Interviewer: The target is 6-phosphogluconolactonase from Gammaproteobacteria, with the sequence: MPALKQDRICLFTLSDDGFLSAQEPAEVTTVEGAGPRHMVFHPNQQYGYCVNELNSSIDVWELKDPKGNIECVQTLDMMPPDFSGVRWAADIHITPDGRHLYACDRTASIITVFSVSEDGSVLAVEGYQPTETQPRGFNLDHSGKYLIAAGQKSHHIAVYDIVGEQGLLQEKGRYAVGQGPMWVVVNAH

The starting minibinder is: MYLFARRPYGGRWVPVLLRLPGPPNRRVSRRVLRRALRQLEEEFSDYYSSDDDDRFEITRVEVAA

Computed backbone of the complex, before any changes:
């Protein structure tokens, strides 16, 4: 099915009073079949990172102030090189210091670990963390020391330490929760 | 600062990047968010013949009191 606007990001400004104005250009396009799902932003506000649901890729978008125009400067496959299953990415998060980025794929039940260059412009894959089955959502704590992932089909959450310069994950524990968890919310202390 | 908006199911038709004034992670009033969502629904109302369940949401935002 052709999806109008599915392989695009529409660009608006939102005023302090809540009024939208379309940018010029009013949209940017992704590769066909990408399906942008979520974005997170580097703390320097010069780069955004978009996980694409349908091809399990990450786009690095340079944020072109003041007009809000954006330019894709890197596209990276989040899947292991030999992965042959259906691509079904979901969530994405970046640490508060901007050094590590995480994205999940529901088919492979993995969290891919990325390092982020000092200026935010380049991602590199550091590893693939097997996690709870069908991870639709995960989150980081506010300190950036822990990652909590929920398995929609495992009915558990897993808690990981974020360890080392590469930001790899070390499991601290697993906890049964209700059926089909889809989101992880972390409250500030 | 920037926010991302989209519909959560079946309706990921219009991924939207919103640019707002202010520092990163500033809190945004509930009124501003509601107004933005209403305008997005109006702007893209003709794209899909979907149920009310497929509405825009703005993610990763701290709501002001």
């Amino acid at each position: 099915m052709p999806a109008l606007k599915q392989d695009r990001i529409c660009l608006f400004t939102l005023s302090d009073d809540g009024f939208l104005s379309a940018q010029e250009p009013a949209e940017v396009t992704t590769v066909e079949g990408a399906g942008p799902r979520h974005m997170v932003f580097h703390p320097n506000q010069q780069y955004g990172y978009c996980v694409n649901e349908l091809n399990s890729s990450i786009d690095v978008w340079e944020l072109k102030d003041p007009k809000g125009n954006i330019e894709c400067v890197q596209t990276l496959d989040m899947m292991p090189p030999d992965f042959s299953g259906v691509r079904w990415a979901a969530d994405i998060h970046i640490t508060p210091d901007g050094r590590h980025l995480y994205a999940c794929d529901r088919t492979a039940s993995i969290i891919t670990v990325f390092s982020v260059s000092e200026d935010g412009s380049v991602l590199a894959v550091e590893g693939y963390q097997p996690t709870e089955t069908q991870p639709r959502g995960f989150n980081l704590d506010h300190s950036g020391k822990y990652l909590i992932a929920a398995g929609q089909k495992s009915h558990h959450i897993a808690v990981y330490d974020i360890v080392g310069e590469q930001g790899l994950l070390q499991e601290k524990g697993r906890y049964a929760v209700g059926q089909g968890p889809m989101w992880v919310v972390v409250n500030a202390h | 600062m920037y926010l991302f908006a989209r519909r959560p199911y079946g309706g990921r038709w219009v991924p939207v990047l919103l640019r707002l004034p202010g520092p990163p992670n500033r809190r945004v009033s509930r009124r501003v968010l509601r107004r933005a969502l209403r305008q997005l629904e109006e702007e893209f109302s003709d794209y899909y013949s979907s149920d009310d369940d497929d509405r825009f949401e703005i993610t990763r935002v701290e709501v002001a009191a």

All structures and binding outcomes here are computed predictions, not measurements.

What happens on changing binder tyrosine 2 to isoleucine and phenylalanine 4 to methionine?

Designer: Tyr2 rests against target Phe41 and Leu63 and hydrogen-bonds to Asp65, while Phe4 covers target Arg37, His38 and Met39. The result is a large predicted loss, so the starting design remains the incumbent. Ile2 finds no lasting partner and Met4 keeps only target Met39, suggesting that this patch needs fuller coverage.

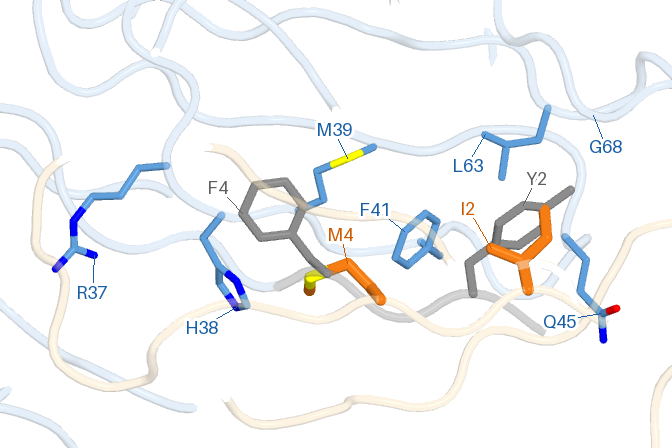
Tyrosine 2 to isoleucine and phenylalanine 4 to methionine near target Met39 and Phe41, with old side chains gray, new ones orange and target residues blue. Each close-up shows one of several predicted models, with close polar atoms joined by dashes; the description keeps to bonds found in a majority of the models.

Interviewer: What about tyrosine 2 to proline with proline 15 to asparagine?

Designer: Tyr2 has those same partners; Pro15 touches target Ile9 and Pro36 and pairs its backbone with Cys10. This design comes out ahead in the prediction and becomes the incumbent. Binder Pro2 fits against target Phe41, Gln45 and Leu63. Asn15 keeps the old contacts and adds a hydrogen bond to the backbone of target Pro36, plausibly because its amide offers a donor that proline lacks. Either substitution could be responsible.

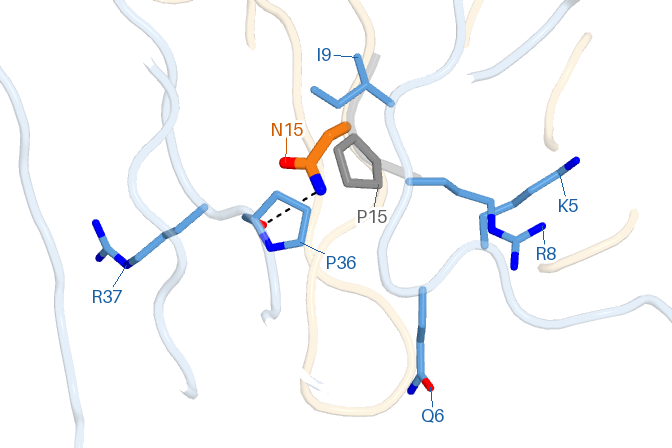
Proline 15 to asparagine beside target Ile9 and Pro36.

Interviewer: And valine 14 to threonine with leucine 40 to lysine?

Designer: Val14, on the second strand, contacts target Lys5, and Leu40, on the helix, meets target Leu20. Predicted affinity decreases sharply, and the binder has no reliable placement. Putting a charge against a hydrophobic leucine is probably costly, though Thr14 may contribute.

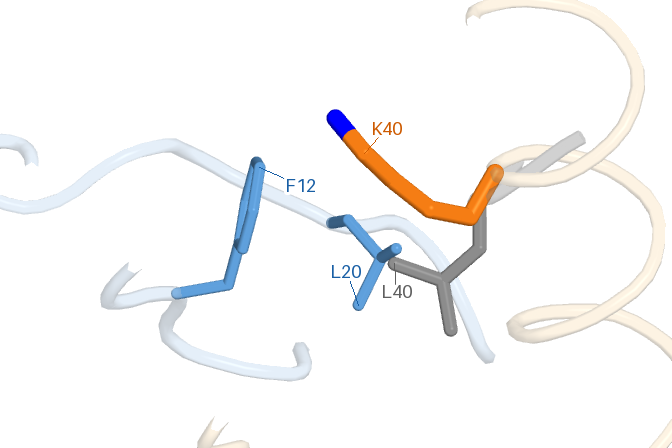
Leucine 40 to lysine near target Phe12 and Leu20.

Interviewer: How do tryptophan 13 to tyrosine, leucine 18 to isoleucine and glutamate 57 to arginine fare?

Designer: Trp13 lies against target Arg37 and hydrogen-bonds to Glu53, Leu18 touches target Phe12, and Glu57 has no consistent partner. The design underperforms badly in silico. Tyr13 and Arg57 only graze the target, while Ile18 switches to target Leu20. Isoleucine's branching near the backbone may disturb the fit, but no substitution is isolated.

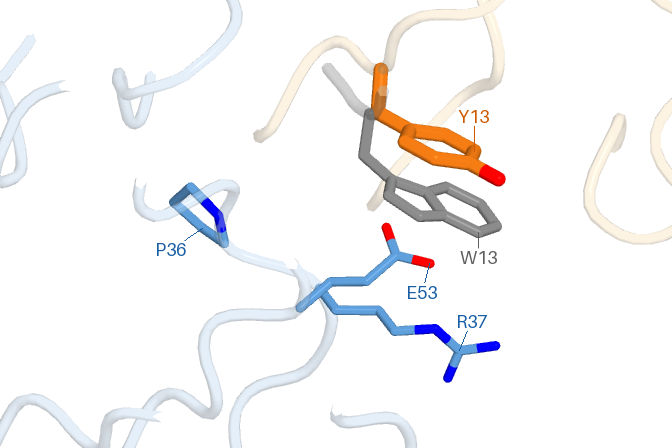
Tryptophan 13 to tyrosine near target Arg37 and Glu53.

Interviewer: What follows from asparagine 15 to tyrosine and glutamine 39 to tyrosine?

Designer: Asn15 hydrogen-bonds to the backbone of target Pro36. Gln39, on the helix, bonds to the backbone of target Gly18 and Leu20 and leans on Phe19. The predicted loss is large, and no convincing complex forms. Bulky rings probably cannot reproduce the close backbone bonding of these amides.

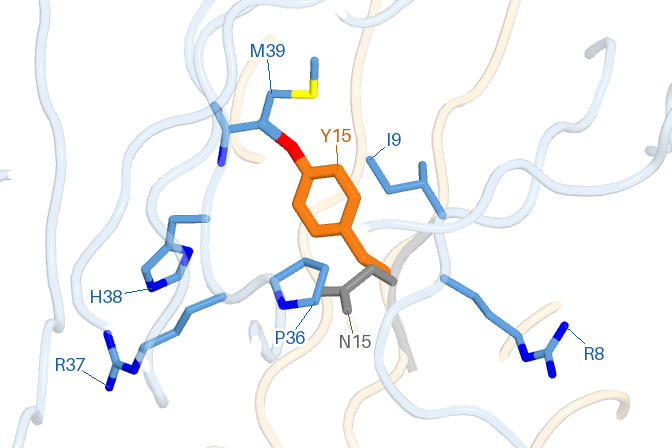
Asparagine 15 to tyrosine near target Ile9 and Pro36.

Interviewer: Suppose asparagine 15 to tyrosine comes with arginine 19 to valine and glutamine 39 to histidine?

Designer: Besides those two amides, this replaces Arg19, which pairs its backbone with target Phe12 and Leu14, bonds to the backbone of Leu63 and Asp65, and touches Pro66. It falls far behind in the prediction, again without a dependable binding position. Removing several hydrogen-bonding side chains at once is a likely cause.

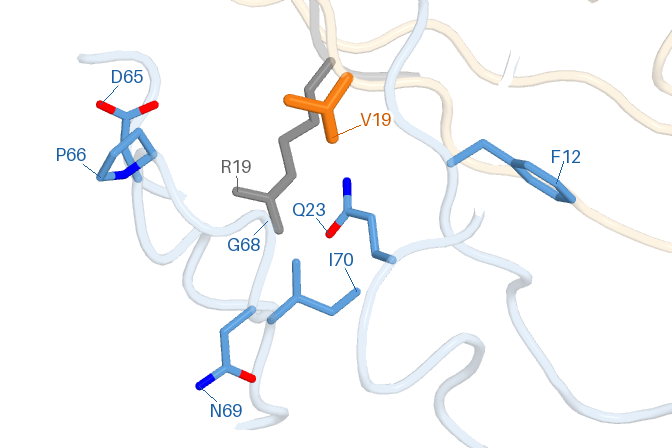
Arginine 19 to valine near target Phe12, Asp65 and Pro66.

Interviewer: What of arginine 6 to lysine and arginine 12 to valine?

Designer: Arg6 touches target His38 and bonds to the backbone of Arg37, despite their like charges. Arg12 forms a salt bridge with target Asp7 and contacts Gln6 and Leu54. Predicted affinity decreases greatly. Lys6 retains the backbone bond but loses target His38, and Val12 reaches only target Leu4. The missing salt bridge may matter, though both changes shed contacts.

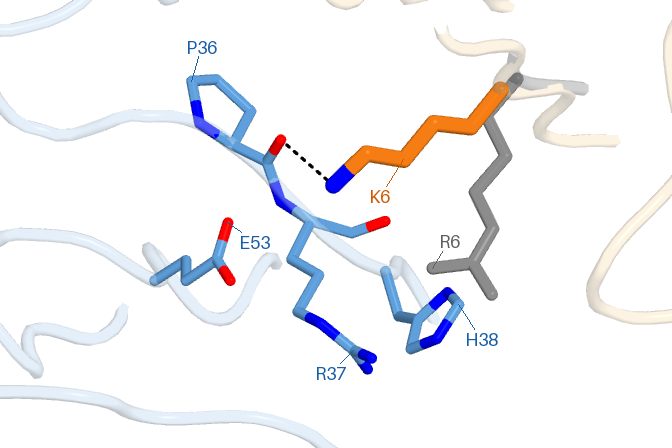
Arginine 6 to lysine beside target Arg37 and His38.

Interviewer: And arginine 19 to alanine with glutamine 39 to histidine?

Designer: Arg19 reaches the target loop around Asp65, and Gln39 bonds to target Gly18 and Leu20. This design underperforms by a wide margin in silico. Ala19 preserves the strand pairing but loses the loop, while His39 stays against target Phe19 and Leu20 without the hydrogen bonds. Pairing and packing alone appear insufficient here.

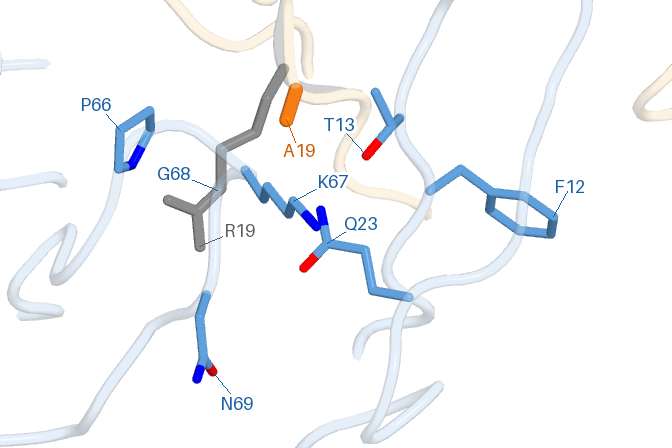
Arginine 19 to alanine near target Phe12 and Pro66.

Interviewer: What comes of tryptophan 13 to tyrosine, leucine 20 to tyrosine and glutamate 43 to alanine?

Designer: Trp13 contacts target Arg37 and Glu53, binder Leu20 touches target Leu14, and Glu43, on the helix, meets target Phe12. There is a predicted gain, making this the incumbent. Tyr13 keeps target Arg37, and Ala43 makes no stable contact. Tyr20 spreads across target Leu14, Ser15 and Asp16, bonding to the Asp16 backbone. Its longer, hydroxyl-tipped side chain may help, as may removing a charge beside target Phe12, but the effects cannot be separated.

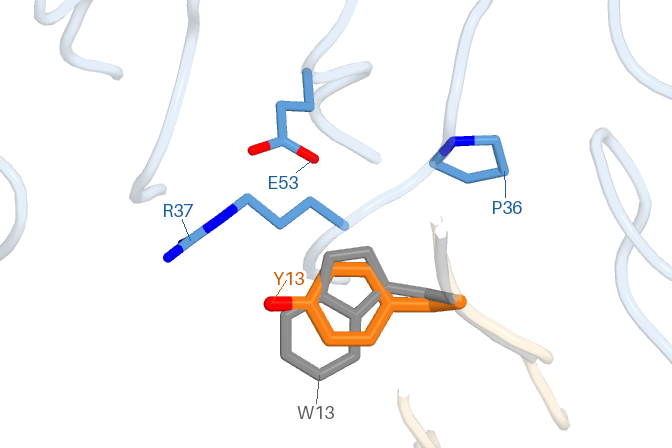
Tryptophan 13 to tyrosine near target Pro36, Arg37 and Glu53.

Interviewer: How about glutamate 57 to arginine, valine 61 to proline and glutamate 62 to proline?

Designer: These sit in the third strand and following loop, and none consistently touches the target. The design comes out behind in the prediction. The new residues also lack partners, so local contacts do not explain it. Elsewhere, binder Met1 and Gly10 lose hydrogen bonds to target Gln45 and Gln6, hinting at an indirect effect.

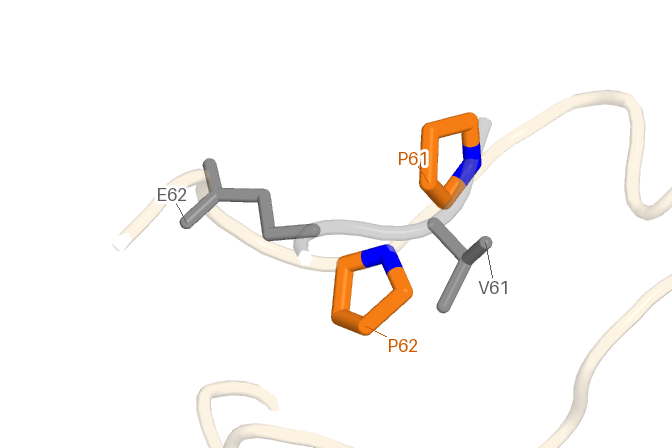
Valine 61 to proline and glutamate 62 to proline, with no target residue near enough to draw.

Interviewer: What if leucine 18 to isoleucine accompanies just glutamate 57 to arginine?

Designer: Leu18 rests on target Phe12, while Glu57 remains unengaged. A large predicted loss follows. Ile18 moves to target Leu14 and Leu20, the binder shifts, and its Arg6 trades hydrogen bonds with target Arg37 and His38 for a salt bridge with Glu53. Leucine's shape may keep the strand seated, although Arg57, still without a partner, could also be harmful.

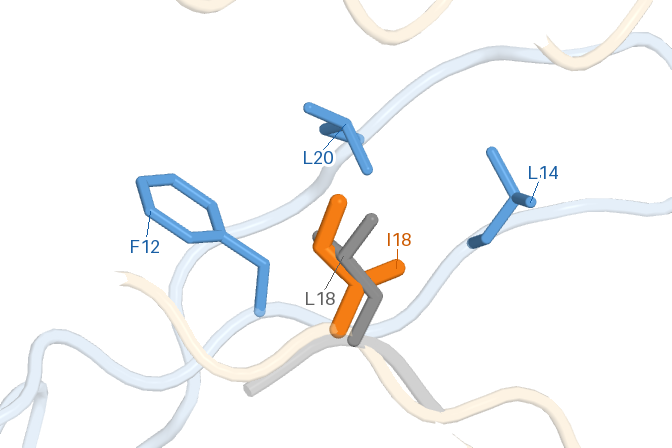
Leucine 18 to isoleucine among target Phe12, Leu14 and Leu20.

Interviewer: And phenylalanine 4 to isoleucine, proline 21 to valine and proline 23 to asparagine?

Designer: Phe4 covers target His38, Met39 and Phe41. In the binder's loop, Pro21 touches target Asp16 and Pro23 brushes target Gln45. Predicted affinity decreases. Val21 pairs its backbone with target Leu14, and Asn23 makes a backbone hydrogen bond to target Asp16, but Ile4 loses target His38. Reduced aromatic coverage or a looser loop may outweigh the new bonds.

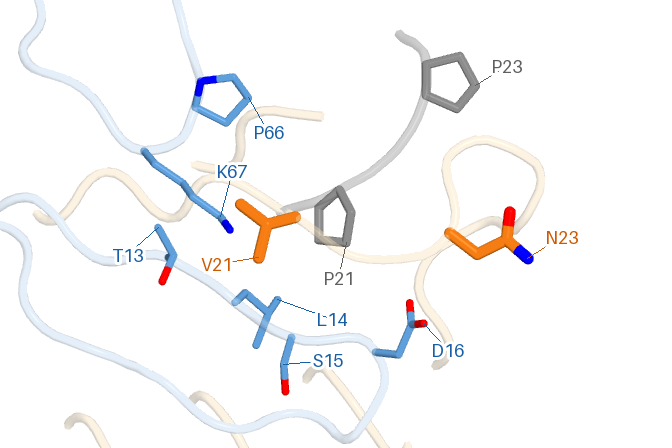
Proline 21 to valine and proline 23 to asparagine near target Leu14 and Asp16, with the old binder superimposed on the new pose.

Interviewer: What does proline 21 to glutamate do alongside glutamate 57 to arginine?

Designer: Pro21 sits against target Asp16, and Glu57 has no regular contact. In silico, the design strongly underperforms. Glu21 gains a salt bridge with target Lys67 and backbone pairing with Leu14, yet binder Tyr20 loses its bond to target Asp16. Proline's rigidity may position that neighbor, though Arg57 again clouds the interpretation.

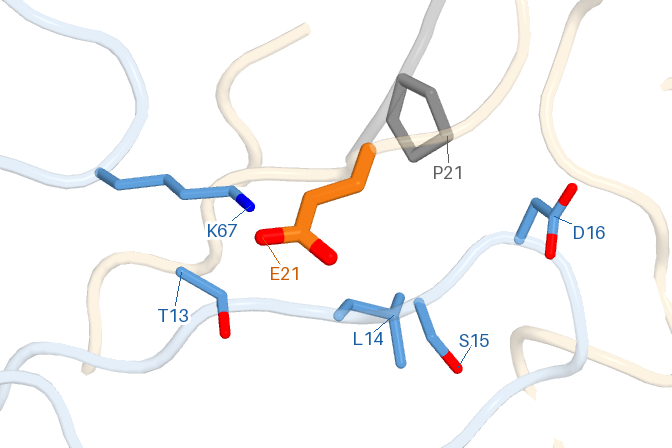
Proline 21 to glutamate near target Leu14, Asp16 and Lys67.

Interviewer: How do alanine 36 to valine, leucine 40 to serine and arginine 60 to lysine compare?

Designer: Ala36 and Leu40 face target Leu14 and Leu20, respectively. Arg60 forms a salt bridge with target Asp91 and hydrogen-bonds to His38 and the Ile92 backbone. The design lands far behind in the prediction, and its placement is uncertain. Valine may crowd the helix contact, serine offers little hydrophobic surface, and lysine probably cannot match arginine's spread of hydrogen bonds.

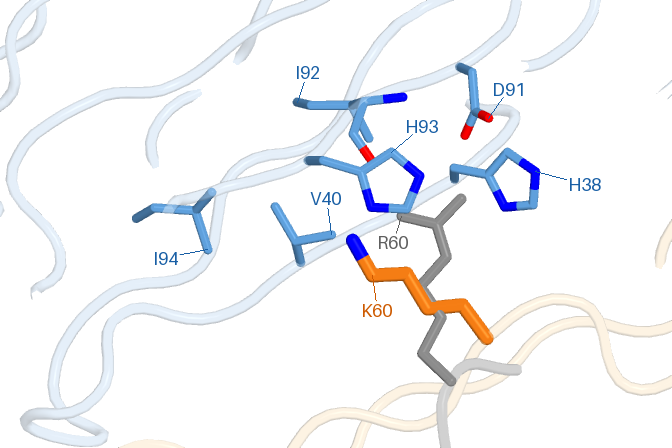
Arginine 60 to lysine near target His38, Asp91 and Ile92, with the variant superimposed on the earlier design's pose.

Interviewer: What about phenylalanine 4 to arginine, leucine 17 to phenylalanine and arginine 35 to asparagine?

Designer: Phe4 covers the patch around target Met39. Leu17 pairs its backbone with target Cys10 and Phe12 and nestles among Leu11, Phe41 and Ile70. Arg35 bonds to the backbone of target Asp17 and lies along Gly18 and Phe19. Predicted affinity decreases steeply, leaving no trustworthy arrangement to inspect. Charge at position 4, bulk at 17 or shorter reach at 35 could each contribute.

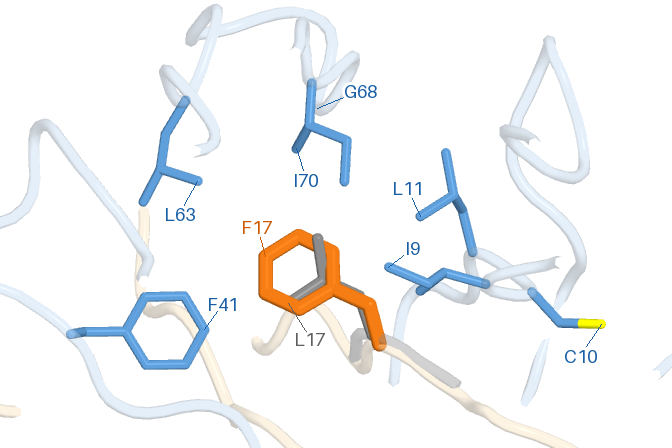
Leucine 17 to phenylalanine among target Leu11, Phe41 and Ile70.

Interviewer: And arginine 6 to phenylalanine, leucine 17 to arginine and arginine 35 to lysine?

Designer: Arg6 and Arg35 bond to the target backbone at Arg37 and Asp17, and Leu17 fills that hydrophobic pocket. This brings a heavy predicted loss, with no credible bound position. Burying arginine there is probably unfavorable, and a phenylalanine side chain cannot donate a hydrogen bond, but their shares are unknown.

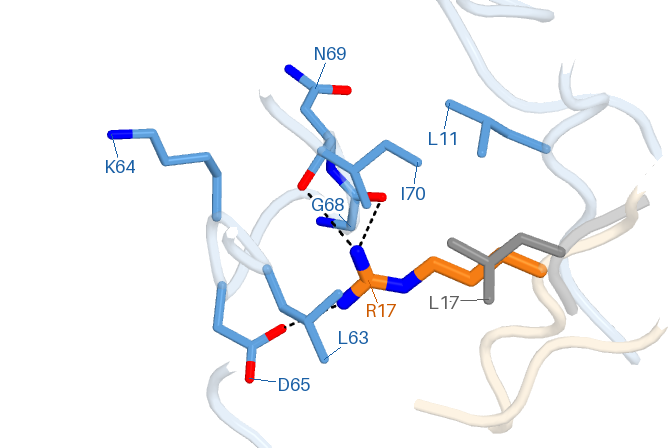
Leucine 17 to arginine near target Leu11, Leu63 and Ile70.

Interviewer: Which design is best overall?

Designer: It carries tyrosine 2 to proline, tryptophan 13 to tyrosine, proline 15 to asparagine, leucine 20 to tyrosine and glutamate 43 to alanine. It far outperforms the start in silico, with a confidently modeled interface. Its sequence is: MPLFARRPYGGRYVNVLLRYPGPPNRRVSRRVLRRALRQLEEAFSDYYSSDDDDRFEITRVEVAA

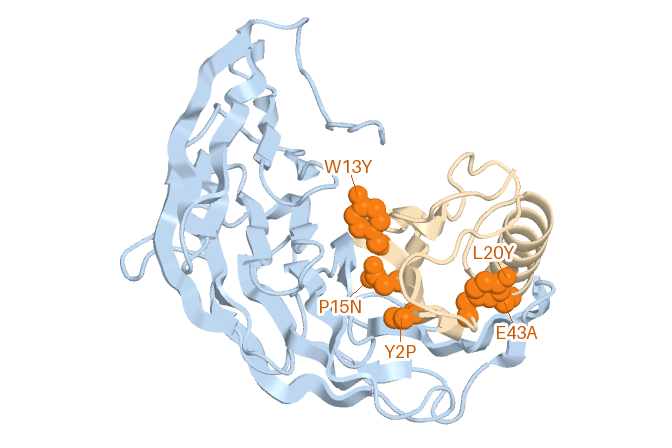
The whole final complex, with the target pale blue, the binder pale orange and side chains that differ from the start as orange spheres.

Interviewer: What does this target want from a binder?

Designer: The predictions favor a binder strand pairing with target Cys10, Phe12 and Leu14 through positions 15, 17 and 19. Around it, they favor well-fitted nonpolar binder residues: Pro2, Phe4 and Leu17 near target Phe41, Leu18 on target Phe12, and Ala36 and Leu40 against the target's leucines.

They also favor side chains that hydrogen-bond to the target's backbone, namely amides at 15 and 39, tyrosine at 20, and arginines at 6, 19 and 35. Binder Arg12 and Arg60 supply salt bridges to target Asp7 and Asp91.

Designs fare worse in the predictions when they put charge into hydrophobic contacts, swap those amides for rings, shorten those arginines, replace Pro21 or include Arg57. Because the substitutions all come in groups, each preference remains an inference.